# Shaping a minibinder for a DUF1659 protein

A lone phenylalanine supplies the only aromatic ring in the binding site of our target, a DUF1659 domain-containing protein from Eubacteriales. It lies on a strand, and the site also takes in a largely hydrophobic helix face and several loop residues.

Target sequence: MAVIALKEPSTLKVKFNHGADTNGKAIIKTKSFANVKPTTLNDDLYEVASAVASLQEHDLYEVSKVDNTTLAE

Starting binder, 83 residues: MSESVRRAVELQRREFNVAVRRARKAKSLSEISNLVDMFDLATEELYSIMKSSRDKRDFARAMRRLRRRLDIEVNRIIRRKFQ

The two are predicted to dock like this:
């Protein structure tokens, strides 16, 4: 019997560039949004994050989808 | 209403129209559910970038009205296509 994969809700993380610290390292601020269906299309997630990012002053640094999979017998 | 709230409401009014148009063409309830989920995600993200409590309150009020309209349109589409 193969192990089964149970797809849990995903988290969308949207990161914004807030400039650099005194050492030249980027200051990155993250907003997280839970309860994203794991089957949600990556293009749709990025489109929403990009559109929202265009309405605030800090540059979009990264969009990531964090998937959770539970393995069971 | 502040300019940031006005811009955010305008974005969501455009997304409302896109969601309704796509829902009319949808071939499954799952597709329609996804369109509504993306609208709600955008609302959540826009809410999070509001700088003041007043902006958050004004935006939330506008979104309650728009979201109710979306429910009405989506339910009408579902009845026509799947019932």
């Amino acid at each position: 019997m193969a192990v089964i994969a149970l797809k849990e809700p995903s988290t969308l993380k949207v990161k914004f560039n807030h400039g650099a610290d005194t050492n030249g390292k980027a200051i990155i601020k993250t907003k997280s949004f839970a309860n994203v269906k794991p089957t949600t299309l990556n293009d749709d997630l990025y489109e929403v994050a990009s559109a929202v990012a265009s309405l605030q002053e800090h540059d979009l640094y990264e969009v990531s989808k964090v998937d959770n999979t539970t393995l069971a017998e | 209403m502040s300019e940031s709230v006005r811009r955010a409401v305008e974005l969501q009014r455009r997304e409302f129209n896109v969601a309704v148009r796509r829902a009319r063409k949808a071939k499954s309830l799952s597709e329609i559910s996804n369109l509504v989920d993306m609208f709600d995600l955008a609302t959540e993200e826009l809410y999070s970038i509001m700088k003041s409590s007043r902006d958050k309150r004004d935006f939330a009020r506008a979104m309650r009205r728009l979201r109710r309209r979306l429910d009405i349109e989506v339910n009408r589409i579902i009845r026509r296509k799947f019932q």

The binder's second helix reaches that phenylalanine, F33, along with V48, V52 and L55 on the target helix. Every structure and binding outcome here is computed, and none is measured. Each candidate mutates the template, meaning the best binder so far.

## 1. M38->L

What happens when branched leucine replaces a flexible methionine in the binder's second helix?

Prediction: M38->L leaves predicted affinity about the same. Methionine lies against target T40, D44, L45 and V48, whereas leucine reaches only D44. A new salt bridge between binder R22 and target D44 may offset the lost packing. The template keeps methionine.

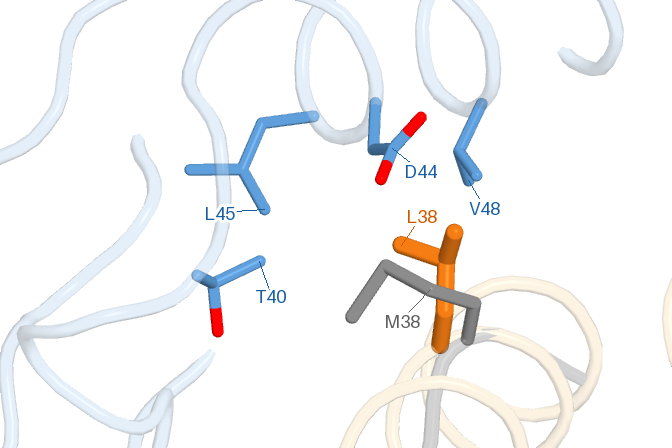
M38->L beside target T40, D44, L45 and V48, with the old side chain gray, the new one orange and target residues blue. Here and below, any dashes link polar atoms that lie close in one sampled model; a bond that most other predictions lack is treated as absent in the text.

## 2. M38->Q

How does glutamine, similar in length but polar, fare in the same place?

Prediction: M38->Q is predicted to weaken binding greatly and is dropped. The binder has no reliable placement, so its contacts cannot be read. Plausibly, an amide is costly to bury beside target L45 and V48, whose side chains offer no hydrogen bonds.

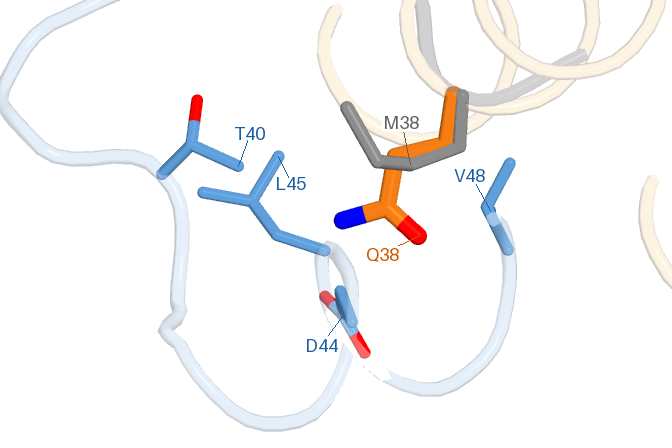
M38->Q, overlaid on the template's pose, with target T40, D44, L45 and V48.

## 3. A60->S

What comes of adding a hydroxyl to an alanine in the binder's third helix?

Prediction: A60->S is predicted to improve binding, and this candidate becomes the template. Neither residue makes lasting contact with the target, so the contacts do not explain the gain.

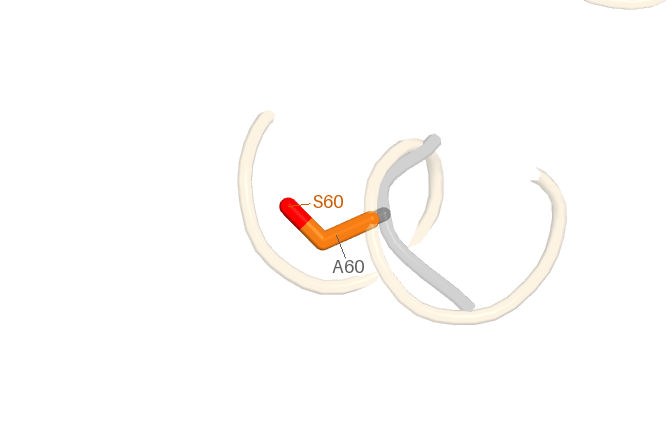
A60->S, with no target residue near enough to draw.

## 4. M38->L

With binder S60 in place, what does leucine do at position 38?

Prediction: Predicted affinity rises with M38->L, which joins the template. Leucine touches target T40 and D44 but gives up L45 and V48. Binder R7 now meets target L55, and binder R22 pairs with target D44. Losses include binder N34's hydrogen bond to target D44 and binder K51's salt bridge to target E57. This trade offers no clear cause, but the same mutation was neutral earlier, so its value appears to depend on the surrounding sequence.

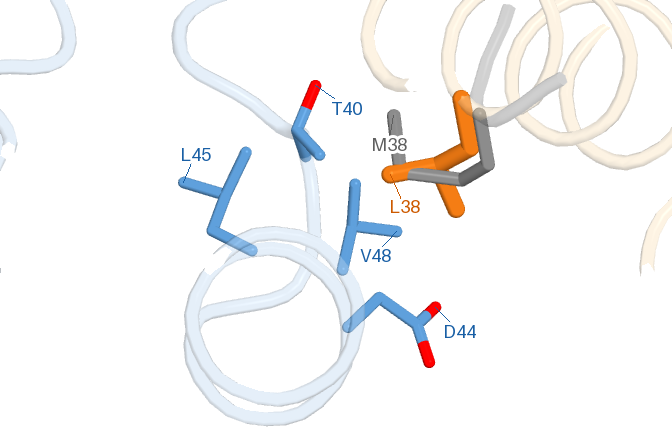
M38->L with target T40, D44, L45 and V48.

## 5. I49->Y

How does a tyrosine ring suit the far end of the binder's second helix?

Prediction: I49->Y makes little difference to predicted affinity, and the template stands. Isoleucine rests against target L55 and Q56, while tyrosine only grazes V52 and L55. The binder shifts, bringing its E15 against target A51 and the like-charged E47, and parting its E44 from target F33. The extra bulk seems to rearrange the fit without improving it.

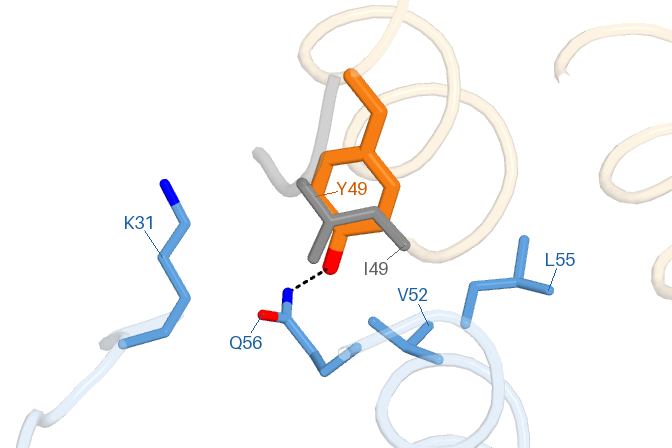
I49->Y with target K31, V52, L55 and Q56.

## 6. L11->Q

What if a leucine in the binder's first helix becomes glutamine?

Prediction: Predicted affinity falls sharply with L11->Q, so leucine stays. It contacts target A51 and L55, while the mutant yields no trustworthy bound arrangement. A likely difficulty is pressing a polar amide against these nonpolar side chains.

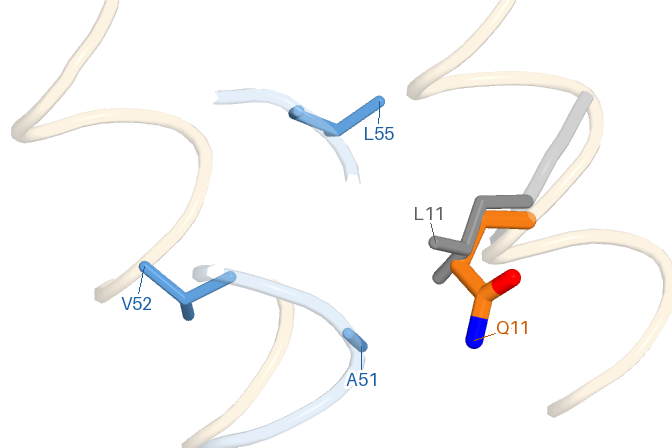
L11->Q with target A51, V52 and L55.

## 7. L46->F

What does phenylalanine do where the binder's second helix faces target V52?

Prediction: L46->F is predicted to strengthen binding and is carried forward. Leucine touches only target V52, but the ring spans A51, V52 and L55, probably shielding more hydrophobic surface from water. The binder also shifts: its A8 and L11 gain target L55 and S54, respectively, while its S33 loses a hydrogen bond to target K37.

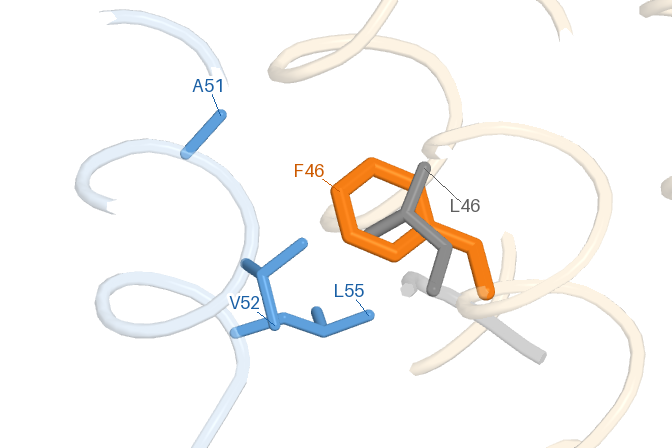
L46->F with target A51, V52 and L55.

## 8. D37->S

What follows when an aspartate in the binder's second helix becomes a neutral serine?

Prediction: D37->S is predicted to impair binding severely and is set aside. Aspartate forms a salt bridge with K37 in a target loop. Serine still touches that lysine but cannot balance its charge, which probably accounts for the loss despite new contacts from binder L41 and I49.

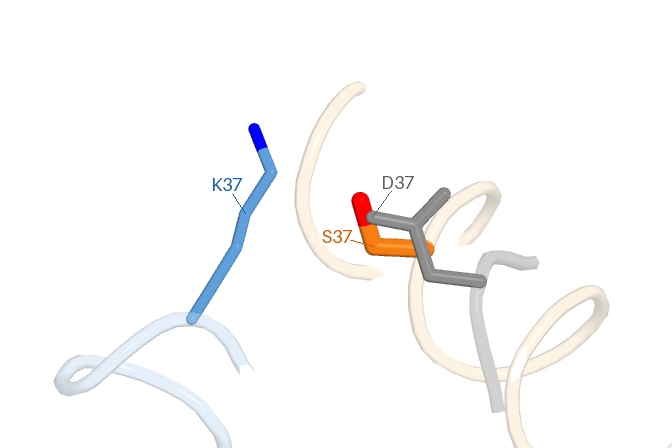
D37->S with target K37.

## 9. I49->L

Does it matter where the side chain branches at binder position 49?

Prediction: Predicted affinity holds roughly steady with I49->L. Both isomers lie against target L55, suggesting that either supplies an adequate hydrophobic contact. The template retains isoleucine.

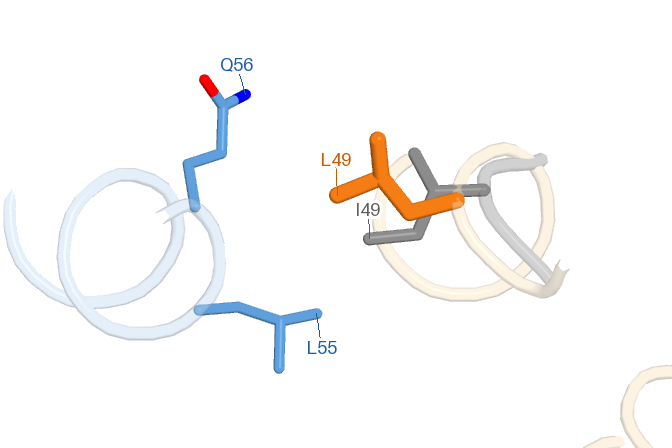
I49->L with target L55 and Q56.

## 10. R7->T

How does a short threonine compare with arginine early in the binder's first helix?

Prediction: With R7->T, predicted affinity decreases steeply, and arginine stays. Arginine hydrogen-bonds to the backbone of target S54 and L55 and also leans on L55. Threonine keeps only the packing, and binder A8 and L11 lose their respective contacts with target L55 and S54. Arginine's reach may help seat this helix.

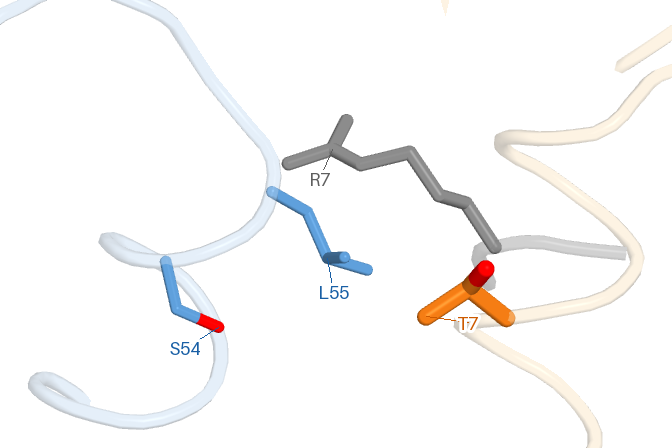
R7->T with target S54 and L55.

## 11. L11->G

What if binder position 11 has no side chain at all?

Prediction: L11->G is predicted to leave binding essentially unchanged and is not adopted. Leucine's contacts with target S54 and L55 vanish, as do binder R7's hydrogen bond to S54 and its packing against L55. Those contacts therefore look dispensable here. Glutamine's earlier penalty may reflect the added polar group more than the missing leucine, although the template has changed since then.

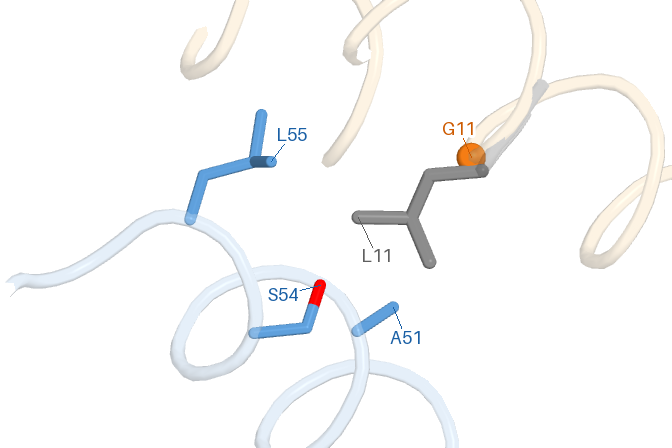
L11->G with target A51, S54 and L55.

## 12. L38->V

How does valine, one carbon smaller than leucine, serve at binder position 38?

Prediction: L38->V is predicted to weaken binding substantially, so the template is unchanged. In this template leucine reaches target T40, D44, L45 and V48, but valine reaches only D44. Shorter reach and valine's lower helix propensity may both contribute. Contacts alone cannot settle it, since leucine in the first candidate also touches only D44, without penalty.

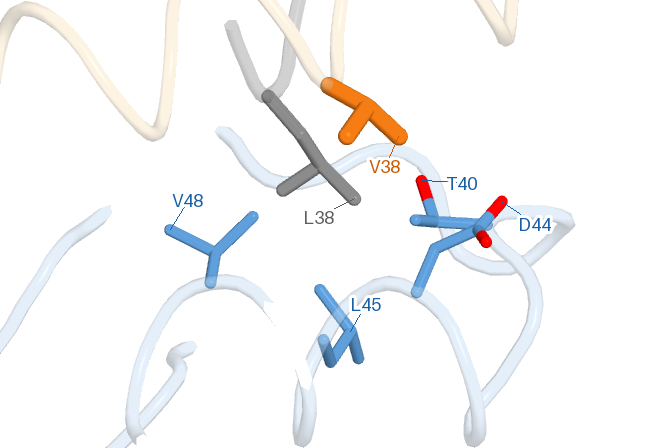
L38->V with target T40, D44, L45 and V48.

## 13. V18->K

What does a positive charge do on the binder's first helix, opposite target E47?

Prediction: Predicted affinity barely moves with V18->K, and valine remains. Its packing against target E47 gives way to a salt bridge. Binder S33 regains its hydrogen bond to target K37, while binder R7 loses one to target S54. The new charge pair may only just repay the cost of shedding water.

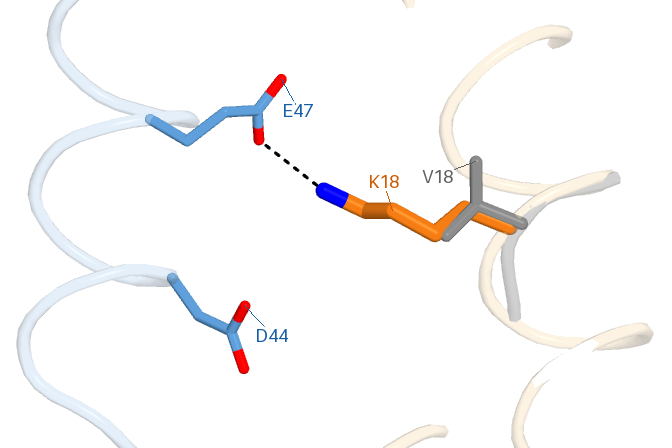
V18->K with target D44 and E47, the old binder overlaid on the new pose.

## 14. Y47->K

And what does lysine do in place of a tyrosine in the binder's second helix?

Prediction: Y47->K brings a large fall in predicted affinity and is discarded. Neither side chain contacts the target consistently. Other contacts are reshuffled much as in the previous, neutral candidate, so they do not explain the result. Tyrosine might support the binder's own fold.

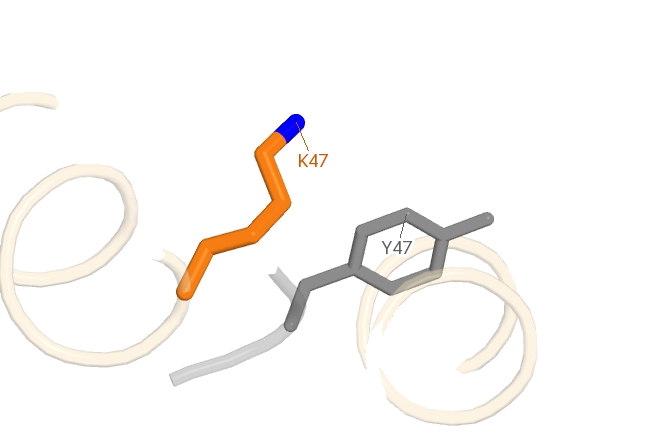
Y47->K, with no target residue close enough to show.

## 15. E45->M

What happens when methionine replaces a glutamate facing target F33 from the binder's second helix?

Prediction: Predicted affinity increases with E45->M, giving a new template. Glutamate touches target K31, F33 and V52 and forms a salt bridge with K31. Methionine gives up that bridge and nestles among target L12, F33, V48, A49 and V52. A flexible, nonpolar chain apparently suits this pocket between strands and helix better than a charge does. Binder S33 also recovers its hydrogen bond to target K37, though the first helix sheds some contacts.

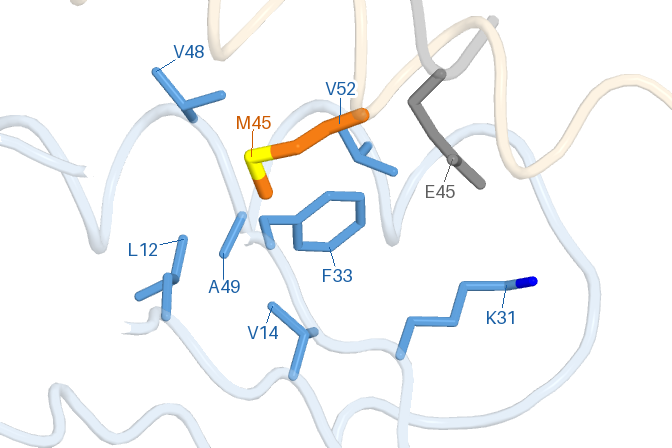
E45->M with target L12, V14, K31, F33, V48, A49 and V52.

## 16. L38->A

How does alanine, small and at home in helices, perform at binder position 38?

Prediction: L38->A is predicted to impair binding greatly, and leucine is kept. Leucine sits against target D44 and V48, which alanine scarcely brushes. Because alanine favors helices, insufficient size is the simpler reading of both this result and valine's.

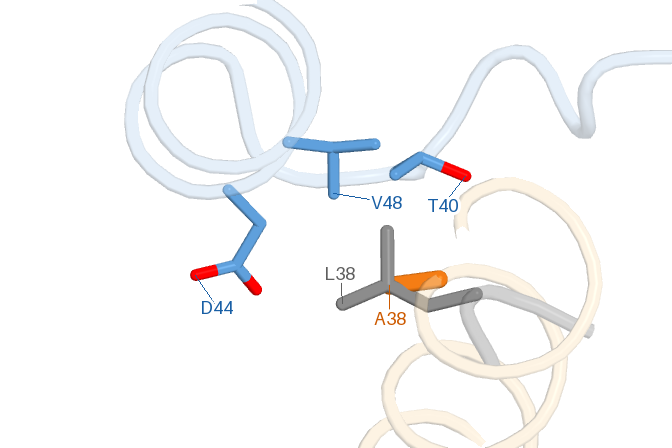
L38->A with target T40, D44 and V48.

## 17. A8->W

What comes of placing tryptophan on the binder's first helix, next to target L55?

Prediction: Predicted affinity falls a long way with A8->W, so alanine stays. Alanine only skims target L55. Tryptophan makes fuller contact, but binder R7 loses its own contact with that leucine. The ring may crowd its neighbor, though the contacts hardly explain so large a penalty.

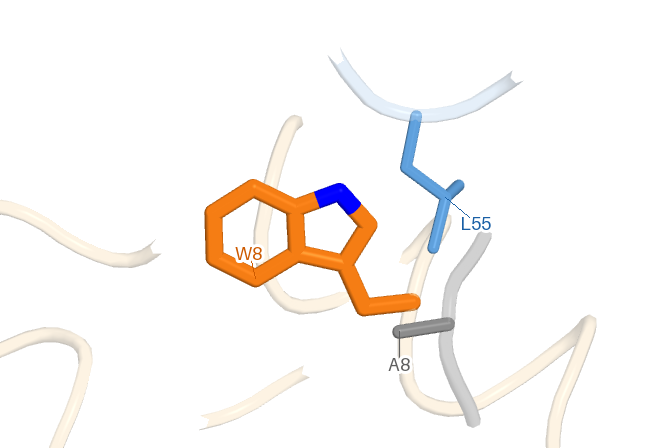
A8->W with target L55.

## What this target wants from a binder

The best design is candidate 15, which carries M38->L, E45->M, L46->F and A60->S and is predicted to bind far better than the starting binder.

Final sequence: MSESVRRAVELQRREFNVAVRRARKAKSLSEISNLVDLFDLATEMFYSIMKSSRDKRDFSRAMRRLRRRLDIEVNRIIRRKFQ

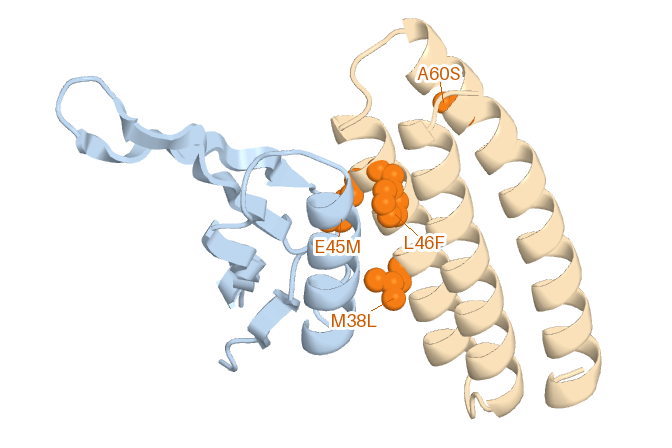
The final complex, with the target pale blue, the binder pale orange and side chains that differ from the start as orange spheres.

The predictions favor a hydrophobic face on the binder's second helix. Methionine at 45 reaches the pocket beside target F33, and phenylalanine at 46 covers target A51, V52 and L55. Position 38 does best with a sizable nonpolar chain, leucine or methionine, near target D44 and V48. Binder L41, A42 and I49 complete the face, with 49 tolerating leucine or tyrosine.

Around that face, the predictions favor keeping the negative charge of binder D37 opposite target K37. The modelled interface also has hydrogen bonds from binder S33, N34 and S48 and a salt bridge from binder R22 to target D44, though no candidate mutates these positions. Binder R7, Y47 and S60 are preferred to the alternatives tried, the latter two without steady target contact.

The predictions disfavor glutamine at binder positions 11 and 38, short side chains at 38, and tryptophan at 8. A salt bridge has to be judged by its setting: predicted affinity falls sharply when the one at binder position 37 is removed, holds when one is added at 18, and rises when the one at 45 is exchanged for hydrophobic packing.